Mutating a nanobody against a DUF4926 protein

This site poses a problem of charge: how to cover a surface rich in carboxylates, which are costly to strip of water, while also fitting the nonpolar side chains and exposed backbone between them. The target is a DUF4926 domain-containing protein from Bacteroidota. All structures here are modelled, and every effect on binding is judged by computation rather than measured.

Target sequence: MKNMKSDEKTVQAYQVGDIVRTTESFGPNLAGSIGIVYETYPDNEMPASEIVSILLTNGHDIGSFNQAEQTESLTWLAHVDISYAYSSPSQLMTDFRDGYFNQAFAEARAVADRLV

Starting nanobody: QVQLQESGGGLVQPGGSLRLSCTASESTYTLKSMGWYRQISGKERELVARILRKSGITDYSDSVKGRFTITRDNTKNTVYLQMNSLKRGDTAVYYCNAKVYIGTSRVDIWGQGTQVTVSS

Backbone model:
């Protein structure tokens, strides 16, 4: 769920559990890939905004996005209620392999299919 | 290899204007964004303005909004910073920055810096 505190012209930062679709390619991952926000933190270059980190359904971590990059490269699809606490790249990959995100990604795919 | 060629800068009086330019060399990278950071003497480098290559979305620090305008010429991989209504507090070394993809990595490329001095 996006946190919308004013009219629709005010875009809030994504939050952990948000499901996104990419609008451009990231390495081998074509535009239209589906992922989840697994981490957010303050942007020290633009203090009113947040950096978000995206994990794709195939397990690729495509890195961190500032607010302009979020606007250019990501489309919001849905929110899945999770309380993931990112600690390290290796732990993220372990959690992915162990299926921590499986339910969230299944819900994400169901939403994406309905929006087609 | 990726290199940035900066030009512009110099000495102006308060209220004056300057235009900086920066050109990224052609290479095997994919350019994501270009812009400027500045380092005021005794302070950390800070974002001034940036523009994304694909969308043209711009970001400005609050201290320059309404006075500075970043534009681009995608045919030359060049960006321009029009600095109007300059103040003494704008005195700094201005560094061109490019964010590029090299393979799957995002990398920052920096210029050598251009001095801007606002003094009467």
């Amino acid at each position: 769920m996006k946190n919308m505190k004013s009219d629709e012209k005010t875009v809030q930062a994504y939050q952990v559990g948000d499901i996104v679709r990419t609008t451009e390619s990231f390495g081998p991952n074509l535009a239209g890939s589906i992922g989840i926000v697994y981490e957010t933190y303050p942007d020290n270059e633009m203090p009113a905004s947040e950096i978000v980190s995206i994990l794709l359904t195939n397990g690729h971590d495509i890195g961190s996005f500032n607010q302009a990059e979020q606007t250019e490269s990501l489309t919001w699809l849905a929110h899945v209620d999770i309380s993931y606490a990112y600690s390290s790249p290796s732990q993220l990959m372990t959690d992915f392999r162990d299926g921590y995100f499986n339910q969230a990604f299944a819900e994400a795919r169901a939403v994406a299919d309905r929006l087609v | 290899q990726v290199q940035l060629q900066e030009s512009g800068g110099g000495l102006v009086q308060p209220g004056g204007s300057l235009r900086l330019s920066c050109t990224a060399s052609e290479s095997t990278y994919t350019l994501k964004s270009m812009g400027w950071y500045r380092q005021i003497s005794g302070k950390e480098r800070e974002l001034v303005a940036r523009i994304l290559r694909k969308s043209g979305i711009t970001d400005y620090s609050d201290s320059v909004k309404g006075r500075f305008t970043i534009t681009r010429d995608n045919t030359k991989n060049t960006v321009y910073l029009q600095m109007n209504s300059l103040k003494r507090g704008d005195t700094a070394v201005y560094y061109c920055n490019a964010k590029v993809y090299i393979g799957t990595s995002r990398v920052d490329i920096w210029g050598q810096g251009t001095q801007v001095t606002v003094s009467s």

Numbering runs sequentially along each chain and follows no antibody scheme. In the starting model, the nanobody's Lys32 pairs with target Glu24 and Glu72, while its Arg50 and Tyr37 meet target Glu45 in a loop. Its CDR2 residues Leu52, Ser55 and Ile57 lie against the helical stretch from target Ala68 to Glu72, and CDR3 reaches target Phe26, Pro28, Ser64 and Glu69. Each round mutates the nanobody, starting from the best design so far, and is compared with that design.

Round 1. Mutating serine 105 to arginine in CDR3 is computed to be favorable. Neither side chain makes a steady contact with the target, so the contacts do not explain the gain. Extra positive charge near an acidic surface may help at a distance. Arg105 is carried forward.

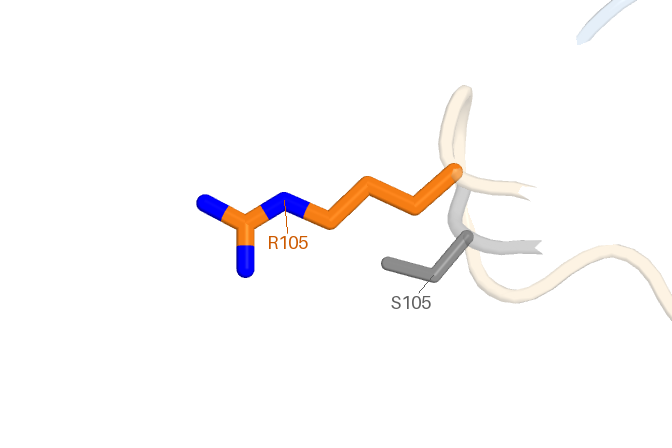
Serine 105 to arginine, with no target residue near enough to draw; close-ups show the old side chain in gray, the new one in orange and target residues in blue. Here and below, any dashes link polar atoms that lie close in one sampled model; a bond that most other predictions lack is treated as absent in the text.

Round 2. Changing threonine 28 to aspartate in CDR1 and lysine 99 to arginine in CDR3 gives a better predicted binder. Position 28 has no steady target contact before or after. Arg99 keeps the lysine's salt bridge to target Glu69, and the nanobody's Tyr101 gains a hydrogen bond to target Glu24. Arginine's flat guanidinium group may suit the carboxylate better, but this round cannot divide the credit. Both mutations join the best design so far.

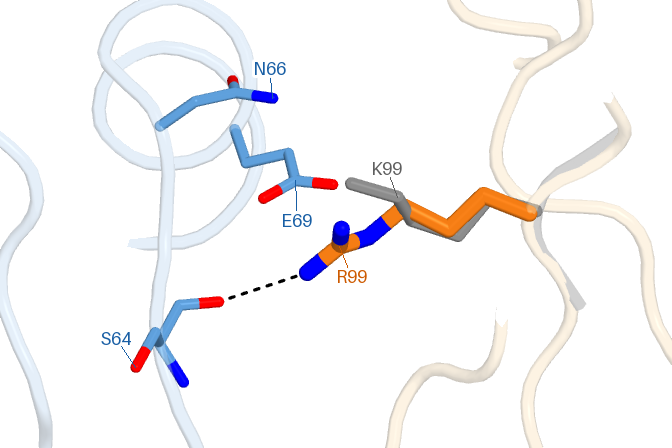
Lysine 99 to arginine, with target Ser64, Asn66 and Glu69.

Round 3. Leucine 52 to glutamine in CDR2, together with arginine 106 to glutamine in CDR3, is computed to be strongly unfavorable. Leu52 had packed against target Ala68, Glu69 and Glu72. Arg106 had hydrogen-bonded to the backbone of target Ile62 and Ser64 and rested on Phe65. The variant cannot be placed reliably on the target, and either mutation could be responsible. Both are dropped.

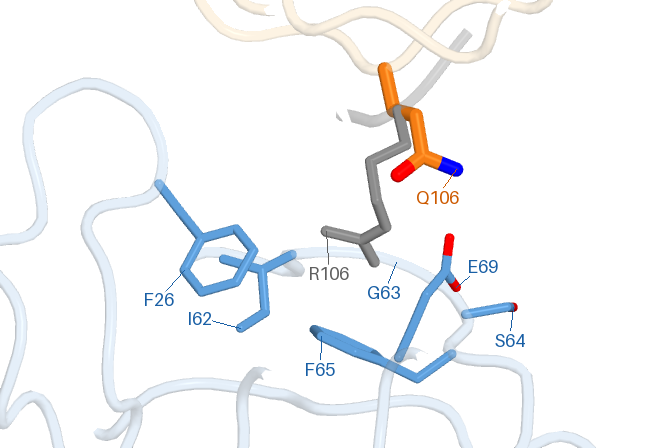
Arginine 106 to glutamine, laid onto the earlier design's pose, with target residues including Ile62, Ser64 and Phe65.

Round 4. With serine 55 to threonine in CDR2 and arginine 99 to phenylalanine, the nanobody is a much poorer predicted binder. Ser55 had hydrogen-bonded to target Glu72 through both side chain and backbone, and Arg99 had paired with Glu69. No dependable arrangement of the complex emerges. Threonine retains a hydroxyl whereas phenylalanine cannot form a salt bridge, which casts suspicion on position 99 without isolating it. Neither is kept.

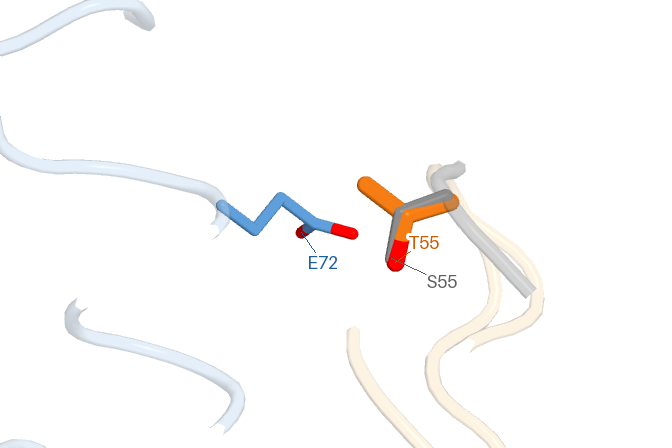
Serine 55 to threonine, superimposed on the earlier design's pose, with target Glu72.

Round 5. Arginine 50 to glutamine, in CDR2, is computed to be highly unfavorable. The arginine had formed a salt bridge with target Glu45, and with glutamine the binding mode becomes uncertain. A shorter, neutral amide is probably an inadequate partner for this acidic loop. Arg50 stays.

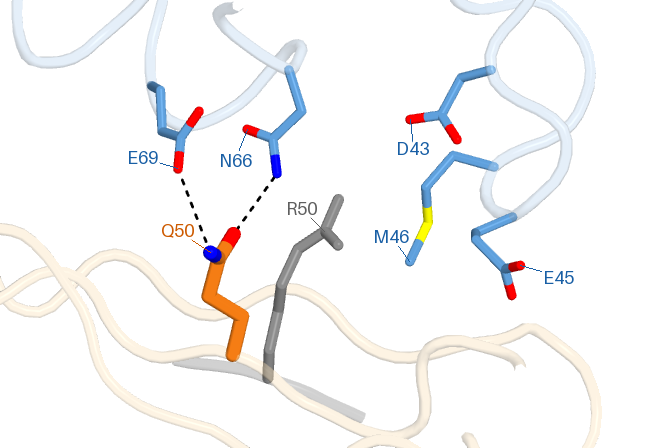
Arginine 50 to glutamine, with target residues including Asp43, Glu45 and Met46.

Round 6. A far poorer predicted binder results from arginine 50 to glycine. Glycine leaves no side chain to reach target Glu45, and again the model settles on no trustworthy complex. The lost pairing and added backbone flexibility could both contribute. The mutation is discarded.

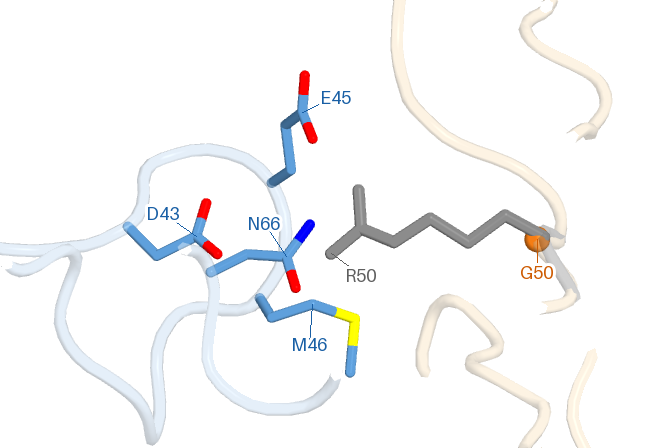
Arginine 50 to glycine, laid onto the earlier design's pose, with target Asp43, Glu45, Met46 and Asn66.

Round 7. Reverting arginine 99 to lysine is computed to be unfavorable. The salt bridge to target Glu69 survives, but the nanobody's Tyr101 loses its hydrogen bond to Glu24, and Arg106 loses its contacts with Ile62 and Phe65. New contacts, from nanobody Arg50 to target Asp43, Lys54 to Glu72 and Thr104 to Pro28, evidently do not compensate. Because Asp28 is still present, this isolates a benefit of Arg99, perhaps in positioning the rest of CDR3. The arginine is retained.

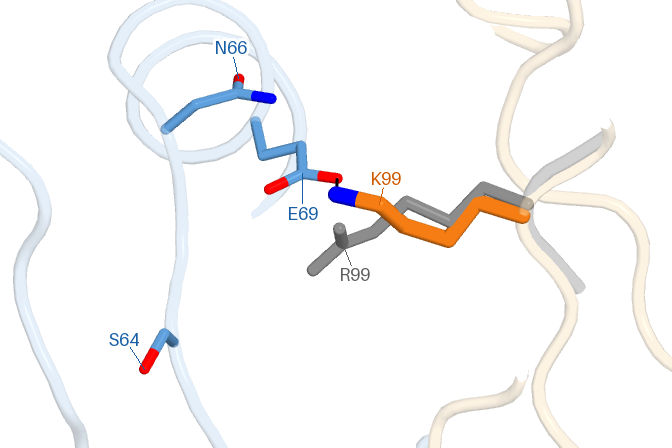
Arginine 99 to lysine, with target Ser64, Asn66 and Glu69.

Round 8. Mutating arginine 106 to serine yields a much poorer predicted binder. Arginine had reached the backbone of the target strand at Ile62 and Ser64 and packed on Phe65, while the serine variant has no reliable placement. A small, flexible residue may leave this part of CDR3 poorly held, though there are no new contacts to test that idea against. Arg106 remains.

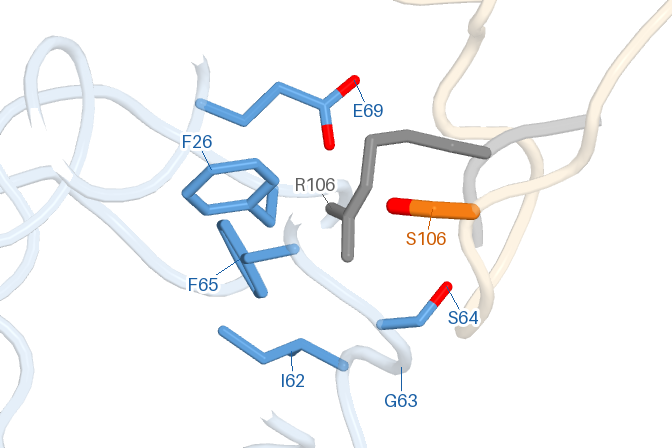
Arginine 106 to serine, with target residues including Ile62, Ser64, Phe65 and Glu69.

Round 9. Arginine 99 to tyrosine is computed to be very unfavorable. Where arginine paired with target Glu69, the tyrosine variant gives no convincing complex. Its hydroxyl could in principle bond to a carboxylate, but a rigid, neutral ring seems a poor substitute for a flexible cation. It is set aside.

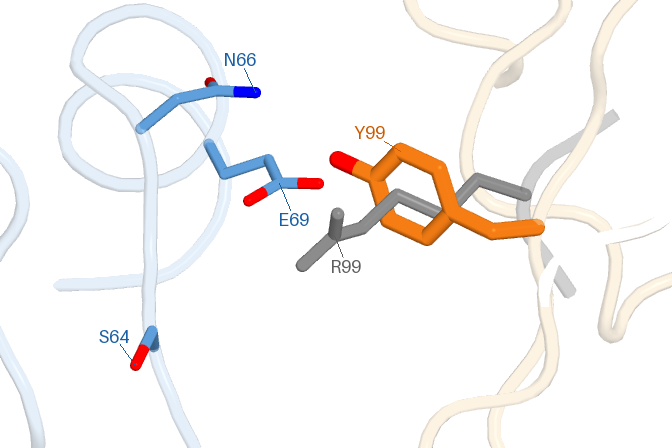
Arginine 99 to tyrosine, placed on the earlier design's pose, with target Ser64, Asn66 and Glu69.

Round 10. The variant carrying arginine 106 to histidine is a far poorer predicted binder. Histidine keeps the hydrogen bond to the target's Ser64 backbone and packs on Phe65 and Glu69, but no longer bonds to Ile62. Farther off, the nanobody's Lys32 loses target Glu72 and Ser73, and Ile57 loses Ala68. The ring may shift how the nanobody sits against the helix. It is not adopted.

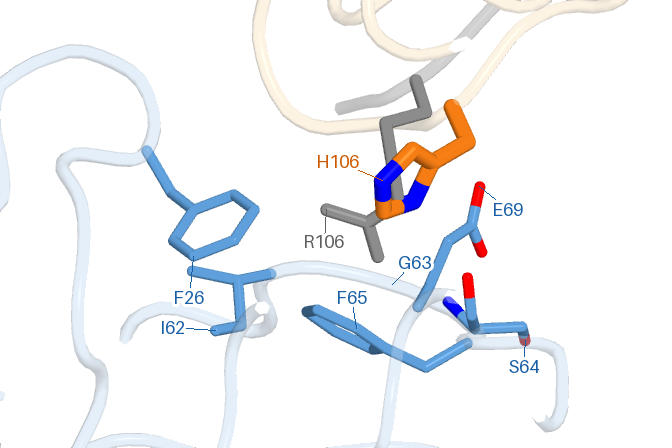
Arginine 106 to histidine, with target residues including Ile62, Ser64, Phe65 and Glu69.

Round 11. Changing arginine 99 to histidine is computed to be strongly unfavorable. The model can no longer position the nanobody with confidence. Histidine is shorter and mostly uncharged at neutral pH, so it probably cannot replace the salt bridge to target Glu69. The best design so far is unchanged.

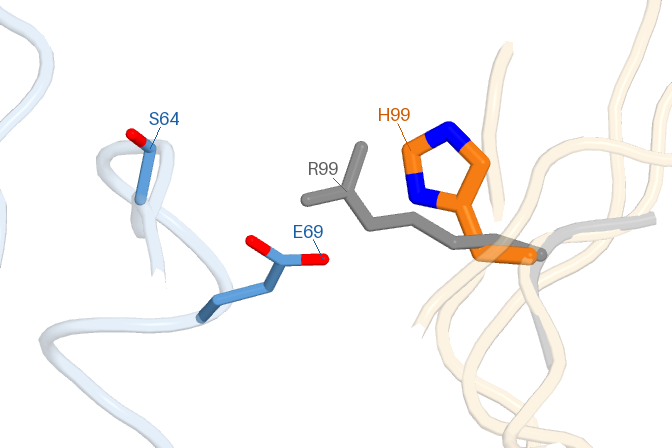
Arginine 99 to histidine, overlaid on the earlier design's pose, with target Ser64 and Glu69.

Round 12. Lysine 32 to arginine, in CDR1, makes a poorer predicted binder. Lysine had bridged target Glu24 and Glu72, packed on Glu69 and hydrogen-bonded to Ser73. Arginine keeps all but the Glu72 bridge and adds packing on Phe26 and Phe65. The nanobody's Tyr101 also trades its bond to Glu24 for one to the Ile62 backbone, which Arg106 releases. The compact ammonium group of lysine may fit better between the two carboxylates. Lys32 is kept.

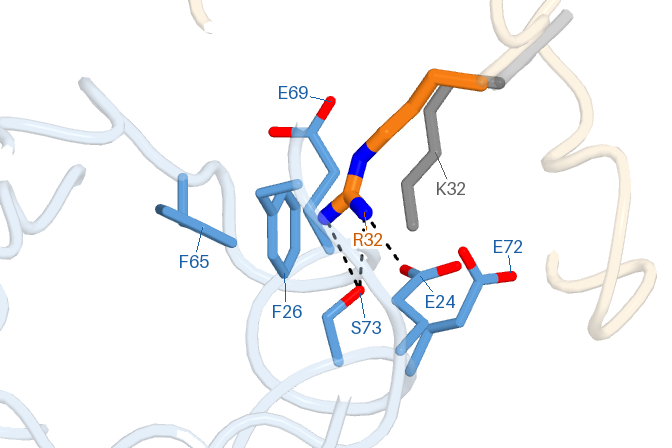
Lysine 32 to arginine, with target residues including Glu24, Phe26, Glu72 and Ser73.

Round 13. Combining serine 55 to threonine with tyrosine 101 to tryptophan in CDR3 is computed to be roughly neutral. Thr55 reproduces the serine's contacts with target Glu72. Trp101 gives up the hydrogen bond to Glu24 but extends its packing from Phe26 to Gly27 and Ile62. The nanobody's Lys32 exchanges Glu72 and Ser73 for Phe26 and the Ser25 backbone, Lys54 gains the Thr23 backbone, and Gly103 loses its backbone bond to Gly27. Gains and losses may cancel, and neither mutation is carried forward.

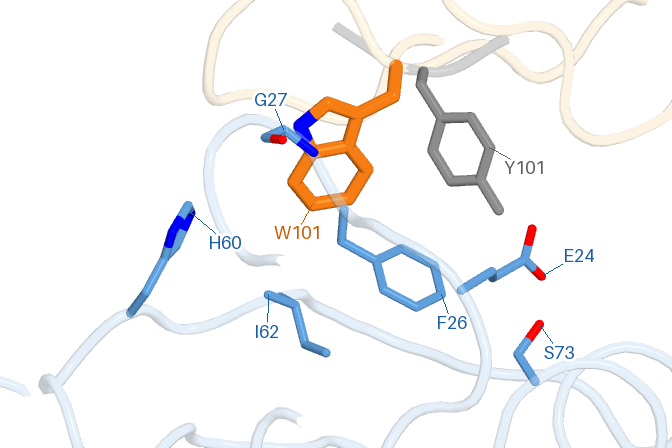
Tyrosine 101 to tryptophan, with target residues including Glu24, Phe26, Gly27 and Ile62.

Round 14. Predicted binding is essentially unchanged by arginine 106 to proline. Proline only grazes target Ile62 and Gly63, so the arginine's hydrogen bonds are not indispensable. The nanobody's Tyr101 switches from Glu24 to the Ile62 backbone, Thr104 gains packing on Pro28 and His60, and Gly103 lets go of Gly27. Proline may restrain CDR3 in an alternative shape that serine and histidine do not support. With no gain, Arg106 stays.

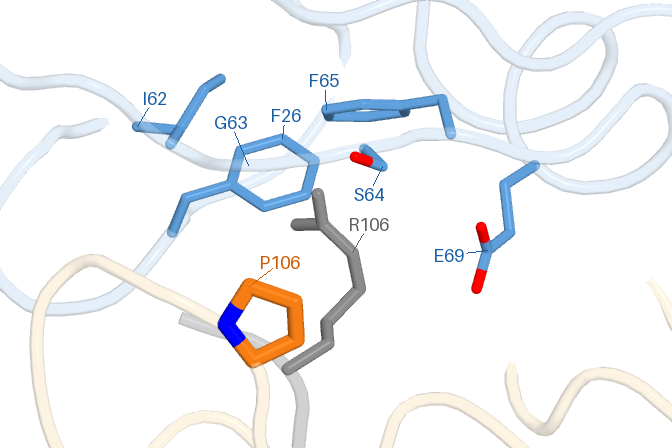
Arginine 106 to proline, with target residues including Ile62, Gly63, Ser64 and Phe65.

Round 15. Mutating lysine 32 to tyrosine is computed to be markedly unfavorable. Tyrosine hydrogen-bonds to target Glu24 and Ser73 and packs on Glu24, Phe26 and Glu69, but both salt bridges vanish. The nanobody's Ile57 gains contact with Glu72, while Tyr101 and Gly103 lose their bonds to Glu24 and Gly27. Packing apparently cannot replace a positive charge among these glutamates, and the tyrosine is dropped.

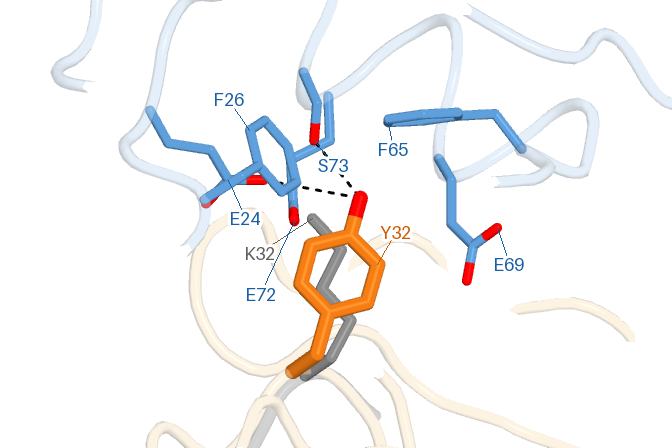
Lysine 32 to tyrosine, with target residues including Glu24, Phe26, Glu69, Glu72 and Ser73.

Round 16. Threonine 104 to valine, in CDR3, produces a better predicted binder. Threonine had packed on target Ile62, and valine packs on both Ile62 and Phe26. The two side chains have nearly the same shape, but a methyl replaces the hydroxyl, which likely suits this nonpolar patch. Val104 enters the best design so far.

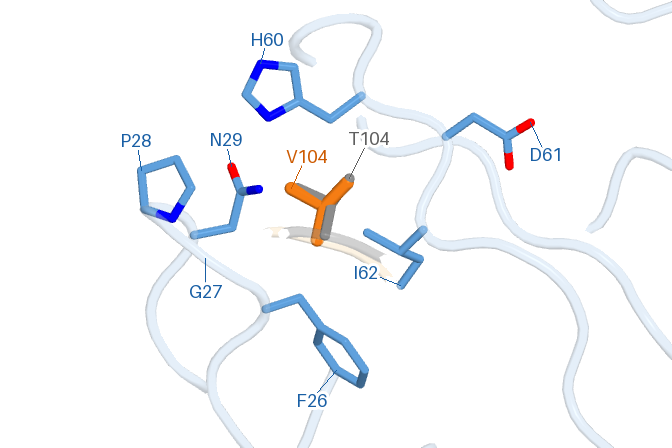
Threonine 104 to valine, with target residues including Phe26, Pro28, His60 and Ile62.

Round 17. Together, arginine 99 to histidine and glycine 103 to isoleucine in CDR3 are computed to be highly unfavorable. Arg99 had packed and paired with target Glu69, and Gly103 had made a backbone-to-backbone hydrogen bond with Gly27. The variant has no credible bound arrangement. His99 alone had a similar effect in round 11, so little can be concluded about Ile103. Both are discarded.

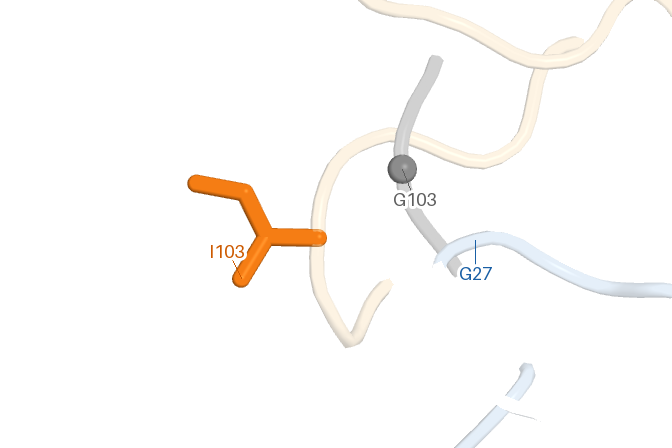
Glycine 103 to isoleucine, with target Gly27.

Round 18. The predicted binder is much poorer after arginine 50 to lysine. Lysine still forms the salt bridge with target Glu45. However, the nanobody's Lys32 leaves Glu69, Glu72 and Ser73 for Phe26 and the Ser25 backbone, and Lys54 gains a bond to the Thr23 backbone. A similar shift accompanied a neutral result in round 13, so the contacts do not fully explain this loss. Arginine's reach and geometry seem to matter beyond its charge, and it is retained.

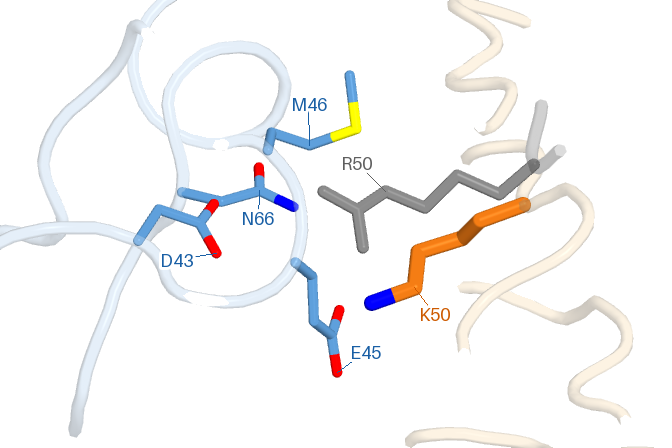
Arginine 50 to lysine, with target Asp43, Glu45, Met46 and Asn66.

Round 19. Arginine 99 to lysine, now alongside Val104, is computed to be unfavorable. Lysine preserves both the packing and the salt bridge with target Glu69. Yet the nanobody's Lys32 loses contact with Glu69, Tyr101 with Glu24 its hydrogen bond, and Val104 its packing on Phe26. As in round 7, arginine appears to support neighboring contacts, and it stays.

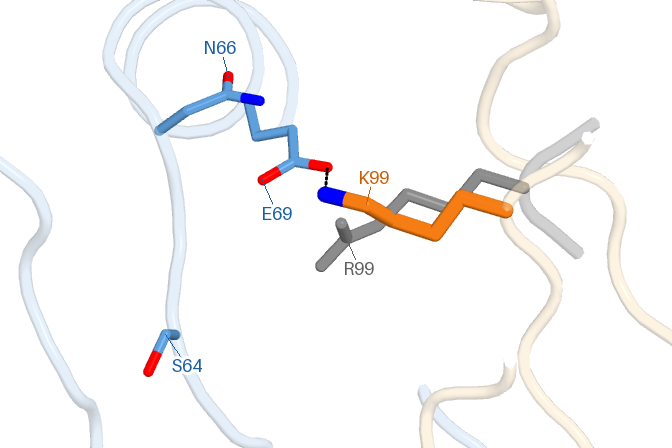
Arginine 99 to lysine in the design carrying Val104, with target Ser64, Asn66 and Glu69.

The best design overall comes from round 16 and carries threonine 28 to aspartate, lysine 99 to arginine, threonine 104 to valine and serine 105 to arginine. It is a far better predicted binder than the starting nanobody, and its interface is modelled with confidence. The contribution of Asp28 is never isolated.

Final nanobody: QVQLQESGGGLVQPGGSLRLSCTASESDYTLKSMGWYRQISGKERELVARILRKSGITDYSDSVKGRFTITRDNTKNTVYLQMNSLKRGDTAVYYCNARVYIGVRRVDIWGQGTQVTVSS

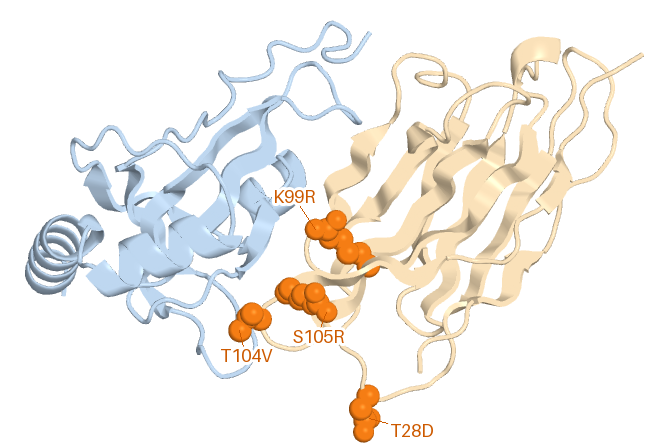
The whole final complex, with the target in pale blue, the nanobody in pale orange and the side chains that differ from the start as orange spheres.

Above all, the predictions favor particular cations facing the target's glutamates: arginine at nanobody position 50 for Glu45, arginine at 99 for Glu69, and lysine at 32 for Glu24 and Glu72. Around these, they favor valine over threonine at 104, against target Phe26 and Ile62, and arginine over serine at 105, despite its lack of a steady contact. Position 106 does well with arginine bonded to the backbone of the target strand, although proline is predicted to do about as well.

The favored design also keeps an aromatic ring at 101 on target Phe26, a small hydroxyl side chain at 55 for Glu72, and Gly103 against the Gly27 backbone. Its Leu52 and Ile57 cover the helix, and its Tyr37, Leu47 and Asp59 meet the loop at Glu45 and Met46. None of these is tested alone, so their individual worth is uncertain.

The predictions argue against neutral replacements at 32, 50 and 99, and against serine or histidine at 106. They also disfavor exchanging lysine and arginine at the three favored charged positions, since predicted binding falls even when a salt bridge survives.